# Designing a minibinder against a Bacteroidota pyridoxamine 5'-phosphate oxidase family protein

The surface covered by this binder runs along a helix of the target and spreads onto neighbouring strands and loops, mixing hydrophobic side chains with charged and polar ones. The target is a pyridoxamine 5'-phosphate oxidase family protein from Bacteroidota, possibly a single domain of it. All structures and binding outcomes here come from computation, not measurement.

Target sequence: MIKNLNTDGCLKLLGENYIGRLGFVSGQSPCVIPITYFHDAEEKCIISYSFIGHKLESMRRFPAVSLQVDNIADVHHWQSVLIQGRFEELKGSTAKKYLHKFAQGVQKIIEDRKDGNPKSISDFSANITGKEAPVAYLIRINNISGKYRESK

Starting binder sequence: GDEELEKLSPKKRKAYLRVRKAFREVVKDGDEKYERTGEMTEEEIEADVAEMMLALAGAFNFAAELLSQ

This is the structural model for those sequences.
């Protein structure tokens, strides 16, 4: 039976992972791409970065975004969390502060999981040589909801 | 705890340790940059931010390449 994941369950799933699926609007089309993130529970935000490109420009124009994170073993055993929030671009010392938190947070997750297969997914649309610096940003969380299923 | 590392295959353990080292170096460099922030110009802060993000992206790409072997 599918049930609602409570607040603690949502926060746990968010805090144990650093890969999610970012939803944003490009013109009149919904888009979903994978990103690397860190959930700052104290500041109620998602920290990430993006290379300059279509995704970043779309979020600047229409800042309503979503993030989906899951753990799916099979059709009978899974958890999923949806975050709805607002894009906020970071600059200066504020960007440095949150990027520091991001680096420390992801490092801890990798060490806790003993993850020998981490993935970096920060700008899926980029076929760029990587000459330009990425931009740090937040998702200010407006709503967190989750669902899960476990076998009977 | 290194007991859990012993449970990984030798290939996975080696990959994990290299990934861990790469991220530890990024964080150490970022800690040093962060501690100097109060004495820096806006341009210097932006340069530090850009370097930190590129280092993070590099560490993730390195880990992905290592594990695709």
């Amino acid at each position: 039976m599918i049930k609602n994941l409570n607040t603690d369950g949502c926060l746990k799933l968010l805090g144990e992972n650093y890969i999610g699926r970012l939803g944003f609007v490009s013109g009149q089309s919904p888009c979903v791409i994978p990103i690397t993130y860190f959930h700052d529970a104290e500041e109620k935000c998602i920290i990430s970065y993006s290379f300059i490109g279509h995704k970043l420009e779309s979020m600047r124009r229409f800042p309503a975004v979503s993030l989906q994170v899951d753990n799916i073993a099979d059709v009978h055993h899974w958890q999923s969390v949806l975050i709805q929030g607002r894009f906020e671009e970071l600059k200066g010392s504020t960007a440095k502060k949150y990027l520091h938190k991001f680096a420390q947070g992801v490092q801890k997750i990798i060490e806790d999981r003993k993850d020998g297969n981490p993935k970096s997914i920060s700008d899926f649309s980029a076929n760029i040589t990587g000459k330009e610096a990425p931009v740090a940003y937040l998702i200010r969380i407006n709503n967190i909801s989750g669902k899960y299923r476990e076998s009977k | 705890g290194d007991e859990e590392l012993e449970k990984l295959s030798p290939k996975k353990r080696k990959a994990y340790l290299r990934v861990r080292k790469a991220f530890r170096e990024v964080v150490k460099d970022g800690d040093e940059k962060y501690e100097r922030t109060g004495e820096m110009t806006e341009e210097e802060i932006e340069a530090d931010v850009a370097e930190m993000m590129l280092a993070l992206a590099g560490a993730f790409n390195f880990a992905a390449e290592l594990l695709s072997q």

The binder has 69 residues in three helices. Its second helix lies along the target's helix from K96 to E111, while its third reaches from the target's G92 past L99 and Y49 to Y18. Each design is made from, and compared with, the best so far, called the incumbent. Edits always refer to binder residues.

1. Binder L54, in the third helix, rests against the target's loop residue P134. What does L54W do? The design ranks about the same, and the incumbent stays. The tryptophan keeps P134 and also reaches the target's F51 and E132. There is apparently room for a large ring here, but touching more of the target brings no predicted gain.

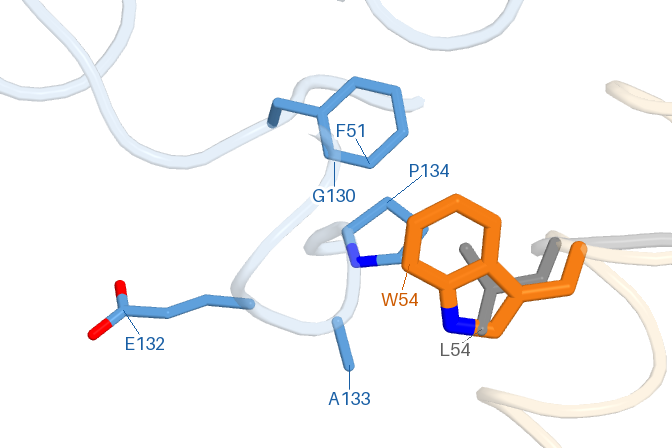
L54W beside target F51, E132 and P134, with the old side chain in gray, the new one in orange and target residues in blue. These views use one predicted model apiece and draw its polar contacts as dashes; a bond that most other predictions lack is treated as absent in the text.

2. Binder L56, also in the third helix, packs against L99, F102 and A103 on the target's helix. How does its isomer fare in L56I? The edit is predicted to strengthen binding greatly, and this design becomes the incumbent. In its model, I56 sits against the target's F102 and the strand residue Y49, while binder L5 loses touch with target K114. Leucine and isoleucine are equally large and similarly hydrophobic, so shape is the likely cause: branching nearer the backbone may fit better beside the two aromatic rings.

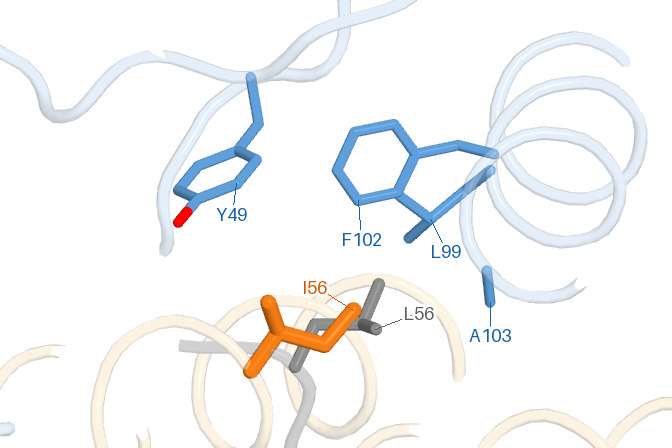
L56I among target Y49, L99, F102 and A103.

3. With binder I56 against the target's Y49 and F102, what follows from putting a ring there, I56F? The design ranks worse and is set aside. Phenylalanine keeps both neighbours and adds target A103, and binder M52 picks up target K96. The added contacts do not explain the decline, though a broad, rigid ring may suit this space less well than a compact side chain.

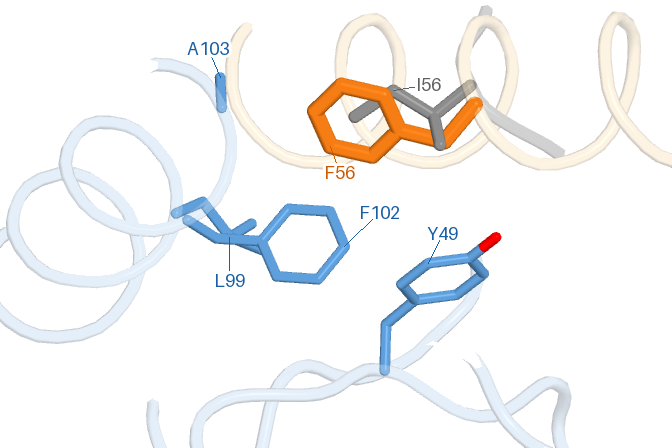
I56F with target Y49, L99, F102 and A103.

4. In the second helix, binder K12 has no lasting contact with the target and K33 only grazes target K96. In the third, I56 meets target Y49 and F102. What happens with K12Q, K33H and I56K together? The design underperforms badly in silico and is dropped. It cannot be placed on the target with confidence, so there are no new contacts to read. A charge at hydrophobic position 56 is the natural suspect, but this design cannot separate the edits.

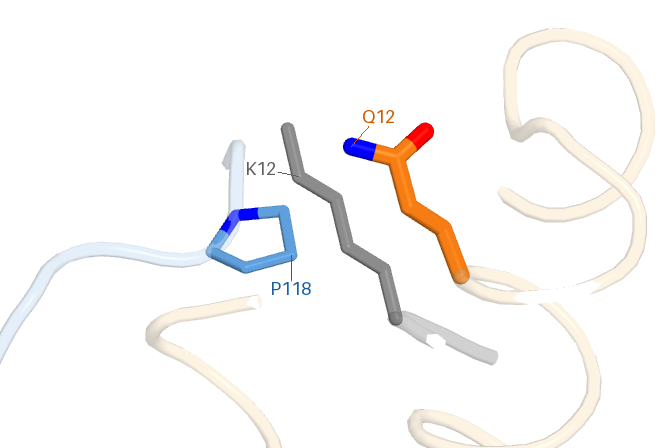
K12Q near target P118.

5. What does I56K do alone, replacing the isoleucine that lies against target Y49 and F102? Binding is predicted to be much weaker, and the incumbent holds. Again no reliable pose emerges, probably because lysine's charge would have to give up water among nonpolar neighbours. This edit is enough to account for the previous result, which leaves the effects of K12Q and K33H unknown.

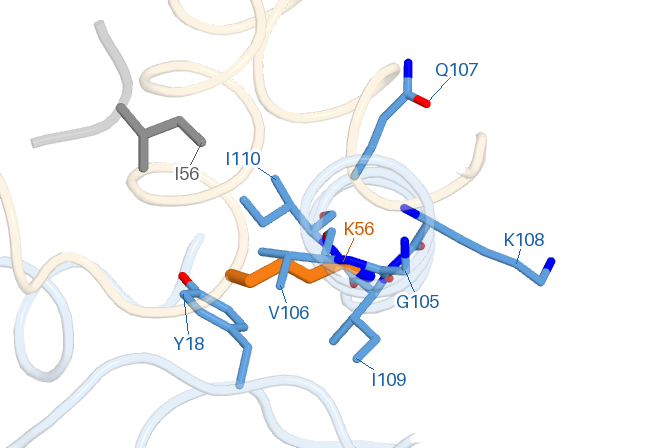
I56K, with the variant laid onto the earlier design's pose, near target Y18, V106, Q107 and I110.

6. Binder A63, late in the third helix, just brushes the target's I121. How does the larger side chain of A63L fare? It ranks far worse and is not kept. The leucine finds no steady partner on the target. Elsewhere, binder L54 gains target A133 and binder F60 gains target F102, while binder I45 loses target K96. These changes offer no clear explanation, although the extra bulk may disturb how the helix sits.

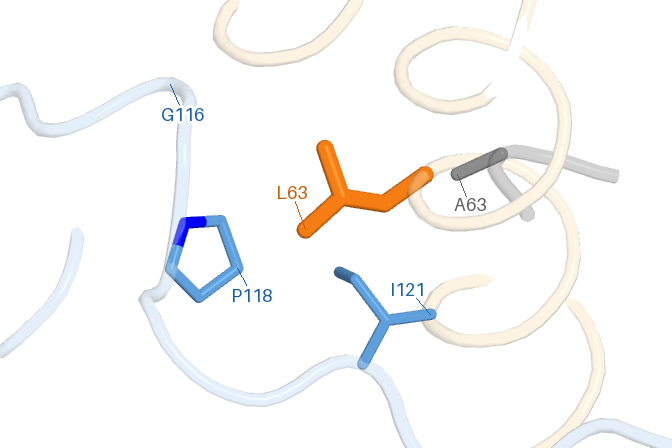
A63L near target G116, P118 and I121.

7. Binder M53, in the third helix, lies in a largely nonpolar patch formed by target Y49, L99, P134, V135 and A136. What is the effect of M53Q? The design is predicted to bind more weakly, so methionine stays. Glutamine forms a hydrogen bond to the backbone of target P134 and still touches L99 and V135, but loses Y49 and A136. The new bond presumably does not repay the lost packing and the cost of burying an amide.

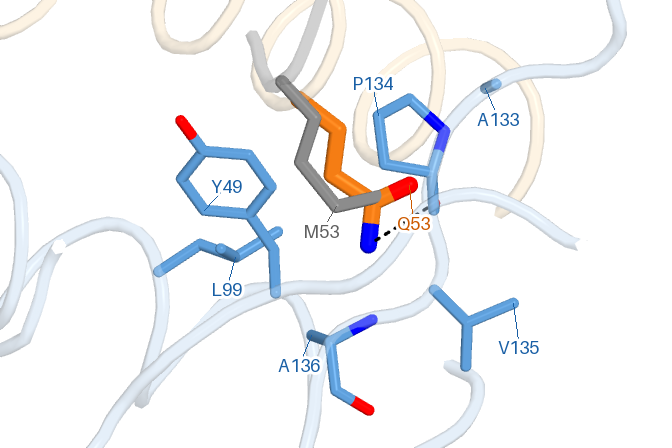
M53Q among target Y49, L99, P134, V135 and A136.

8. Binder K12 has no steady partner, R24 lies against target Q107 and forms a salt bridge with E111, and F60 packs on target Y18, T36 and I121. What comes of combining K12F, R24G and F60Y? The combination is predicted to weaken binding severely and is discarded. Its position on the target is too uncertain to interpret. Glycine removes the salt bridge and tends to destabilize helices, tyrosine adds a hydroxyl to a packed site, and phenylalanine replaces a charge with a hydrophobic ring. Any of these could contribute.

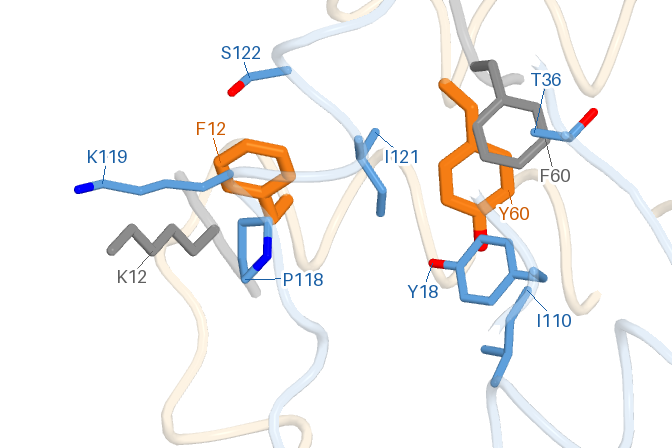
F60Y and K12F, with the variant laid onto the earlier design's pose, near target Y18, T36, P118 and I121.

9. Binder M40, in the loop between the second and third helices, makes only glancing contact with target K96. What does M40Q change? This design outperforms the incumbent in silico and replaces it. Q40 forms a hydrogen bond with K96. Nearby, the backbone of binder K33 also bonds to K96 and binder Y34 settles against target K97 and H100, while binder F23 and I45 lose target A103 and S93, respectively. An amide oxygen is a better partner for lysine's charged tip than methionine can offer, which plausibly steadies this end of the interface.

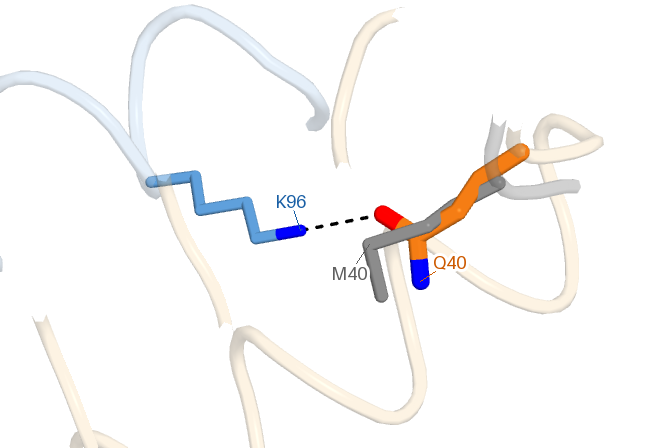
M40Q beside target K96.

10. Binder E51 is in the third helix and makes no sustained contact with the target. Does shortening it, E51D, matter? The ranking is essentially unchanged, and the incumbent remains. Aspartate makes no steady contact either. Keeping the same charge at a position outside the interface probably gives the target little to distinguish.

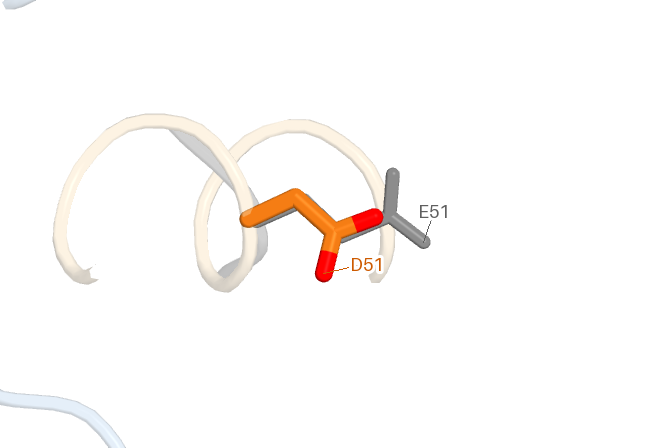
E51D, with no target residue close enough to be drawn.

11. Binder Y16, in the second helix, packs against target I110 and K114 and forms a hydrogen bond to the backbone of I110. How does Y16Q compare? It is predicted to bind much more weakly and is rejected. The binder shifts, and Q16 instead bonds to target S125 and the backbone of S122. Binder R20 and R24 lose their hold on target E111, and binder F23 leaves I110, although new contacts form at target K96, A103 and Q104. The tyrosine therefore seems to anchor this end of the helix in a way glutamine cannot.

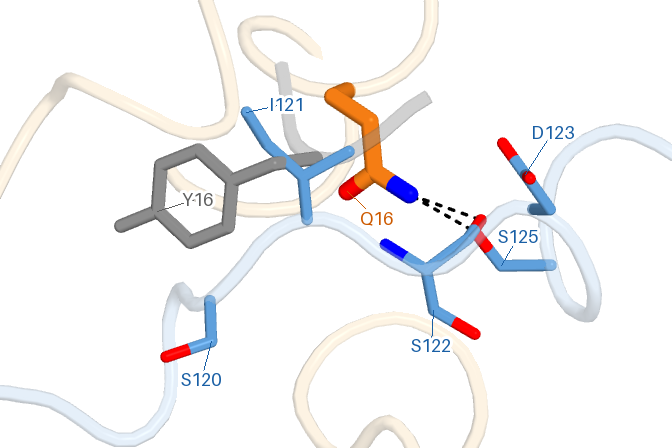
Y16Q, with the old binder laid onto the new pose, near target S120, I121, S122 and S125.

12. Binder K33, late in the second helix, makes a backbone hydrogen bond with target K96. What happens with K33R? Predicted binding hardly moves, and the edit is not carried forward. Arginine makes the same bond. Because that bond uses the main chain, exchanging one long, positive side chain for another would be expected to matter little.

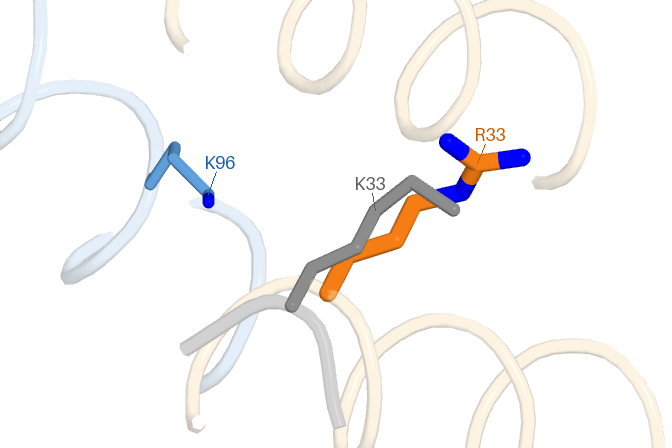
K33R beside target K96.

13. Along the third helix, binder I45 touches target G92, binder V49 touches target A95 and K96, and binder M53 touches target L99, P134, V135 and A136. What do I45F, V49W and M53Q do together? The design ranks far below the incumbent, which stays. No dependable binding arrangement is found. M53Q was already unfavourable alone, and two large rings may crowd a stretch that lies close to the target's backbone, but their shares cannot be assigned.

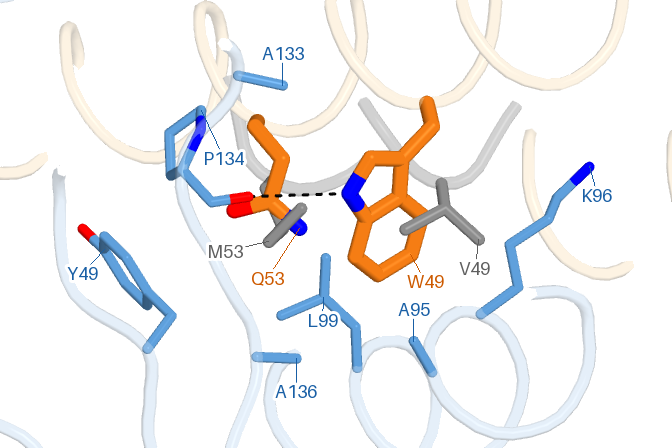
M53Q and V49W near target Y49, A95, K96, L99 and P134.

14. Binder F23, in the second helix, lies against target Q107 and I110. In the third helix, binder E46 bonds to the backbone of target G92, and binder D48 forms a salt bridge with target K96. What results from F23Y, E46Q and D48V? The design underperforms by a wide margin in silico and is abandoned. The modelling does not settle on a credible pose. Removing two negative charges near K96, including its salt-bridge partner, is a plausible cause, though the added hydroxyl at position 23 cannot be excluded.

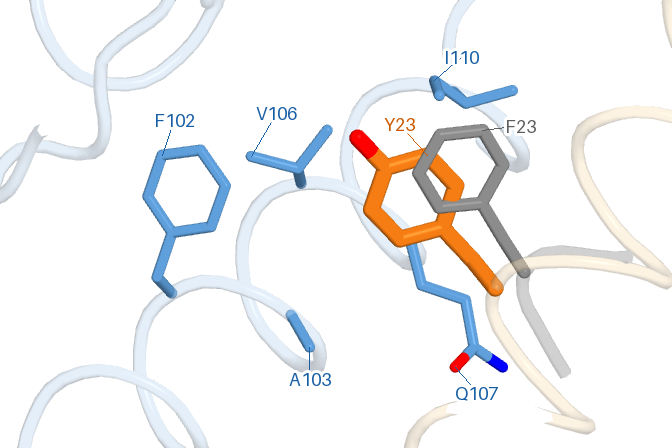
F23Y near target F102, A103, V106, Q107 and I110.

15. Binder V27, in the second helix, packs against target A103, Q104 and Q107, while binder I45 and E46 both meet target G92. How do V27A, I45T and E46K fare? Together they are predicted to weaken binding sharply, and none is kept. A27 no longer reaches Q107, T45 touches G92 and S93, and K46 loses the hydrogen bond. Binder T37 and M52 also lose their packing on target K96, and binder I56 leaves target A103, despite some new contacts elsewhere. Thinner packing and a reversed charge near K96 could both be responsible.

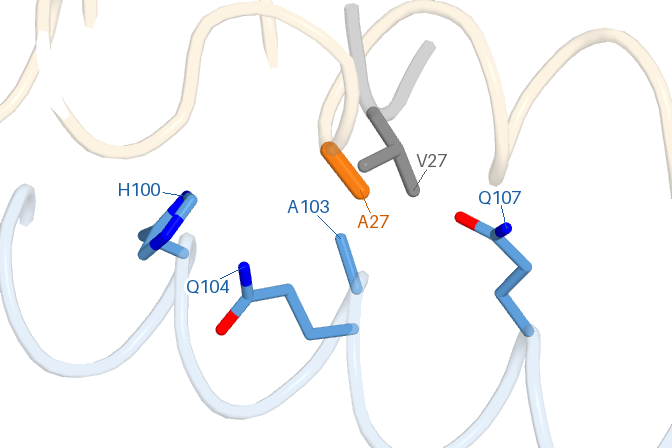
V27A with target H100, A103, Q104 and Q107.

16. What happens when binder F23, resting on target Q107 and I110, becomes small and polar through F23T? The design ranks level with the incumbent and does not replace it. Threonine keeps only Q107, and the pose shifts. Binder V19 takes up target I110 and binder A15 meets target G116 and P118, while binder T37 loses target K96 and binder F60 loses target Y18. The gains may offset the losses, suggesting that this ring is dispensable.

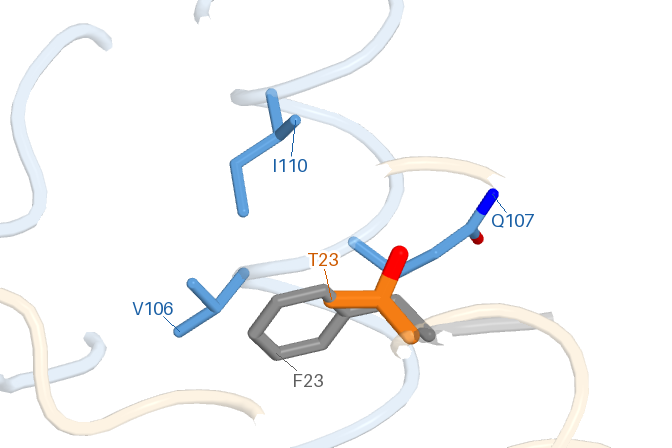
F23T beside target V106, Q107 and I110.

17. Binder T41, in the loop, has no steady target contact. Binder M53 packs on target L99, P134, V135 and A136, and binder N61, further along the third helix, skims target S125, A126 and I128. What do T41S, M53I and N61Q yield? The design is predicted to bind more tightly and becomes the incumbent. I53 keeps methionine's partners and adds target Y49. S41 stays clear of the target, Q61 only skims S125 and A126, and binder F23 loses target Q107. Better hydrophobic fit at position 53 is an appealing explanation, but no design isolates that edit.

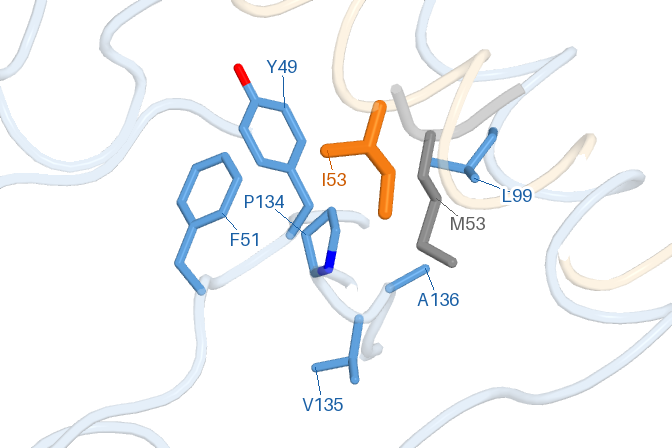
M53I among target Y49, F51, L99, P134, V135 and A136.

The best design overall is design 17, which carries M40Q, T41S, M53I, L56I and N61Q. It ranks far better than the start, and its interface is predicted with confidence.

Final binder sequence: GDEELEKLSPKKRKAYLRVRKAFREVVKDGDEKYERTGEQSEEEIEADVAEMILAIAGAFQFAAELLSQ

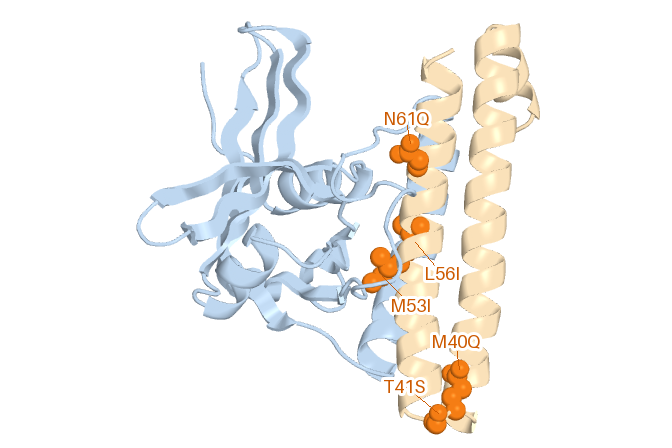
The whole final complex, with the target in pale blue, the binder in pale orange and the side chains that differ from the start as orange spheres.

The predictions favor compact, branched hydrophobic side chains against the target's Y49, L99, F102 and P134 to A136. At binder position 56, isoleucine ranks above leucine, phenylalanine and lysine. At position 53, glutamine ranks below methionine, and isoleucine appears in the best design, though it arrived with other edits.

Around target K96, the predictions favor oxygen-bearing partners. Glutamine at binder position 40 has direct support, and binder T37 and D48 complete the modelled network, with E46 bonding to target G92 nearby. At the other end of the target's helix, they favor keeping binder Y16 near target I110 to K114. Binder R24, V27 and F60 also form part of the modelled interface, but were edited only in combinations, so their individual worth is uncertain.

Binder positions 23, 33, 51 and 54 tolerate the single edits tried, with no predicted gain. The changes to avoid, on these predictions, are a charge or ring at 56, a polar amide at 53 or 16, and added bulk at 63. Combinations that crowd positions 45 and 49 or remove the acids at 46 and 48 also call for caution.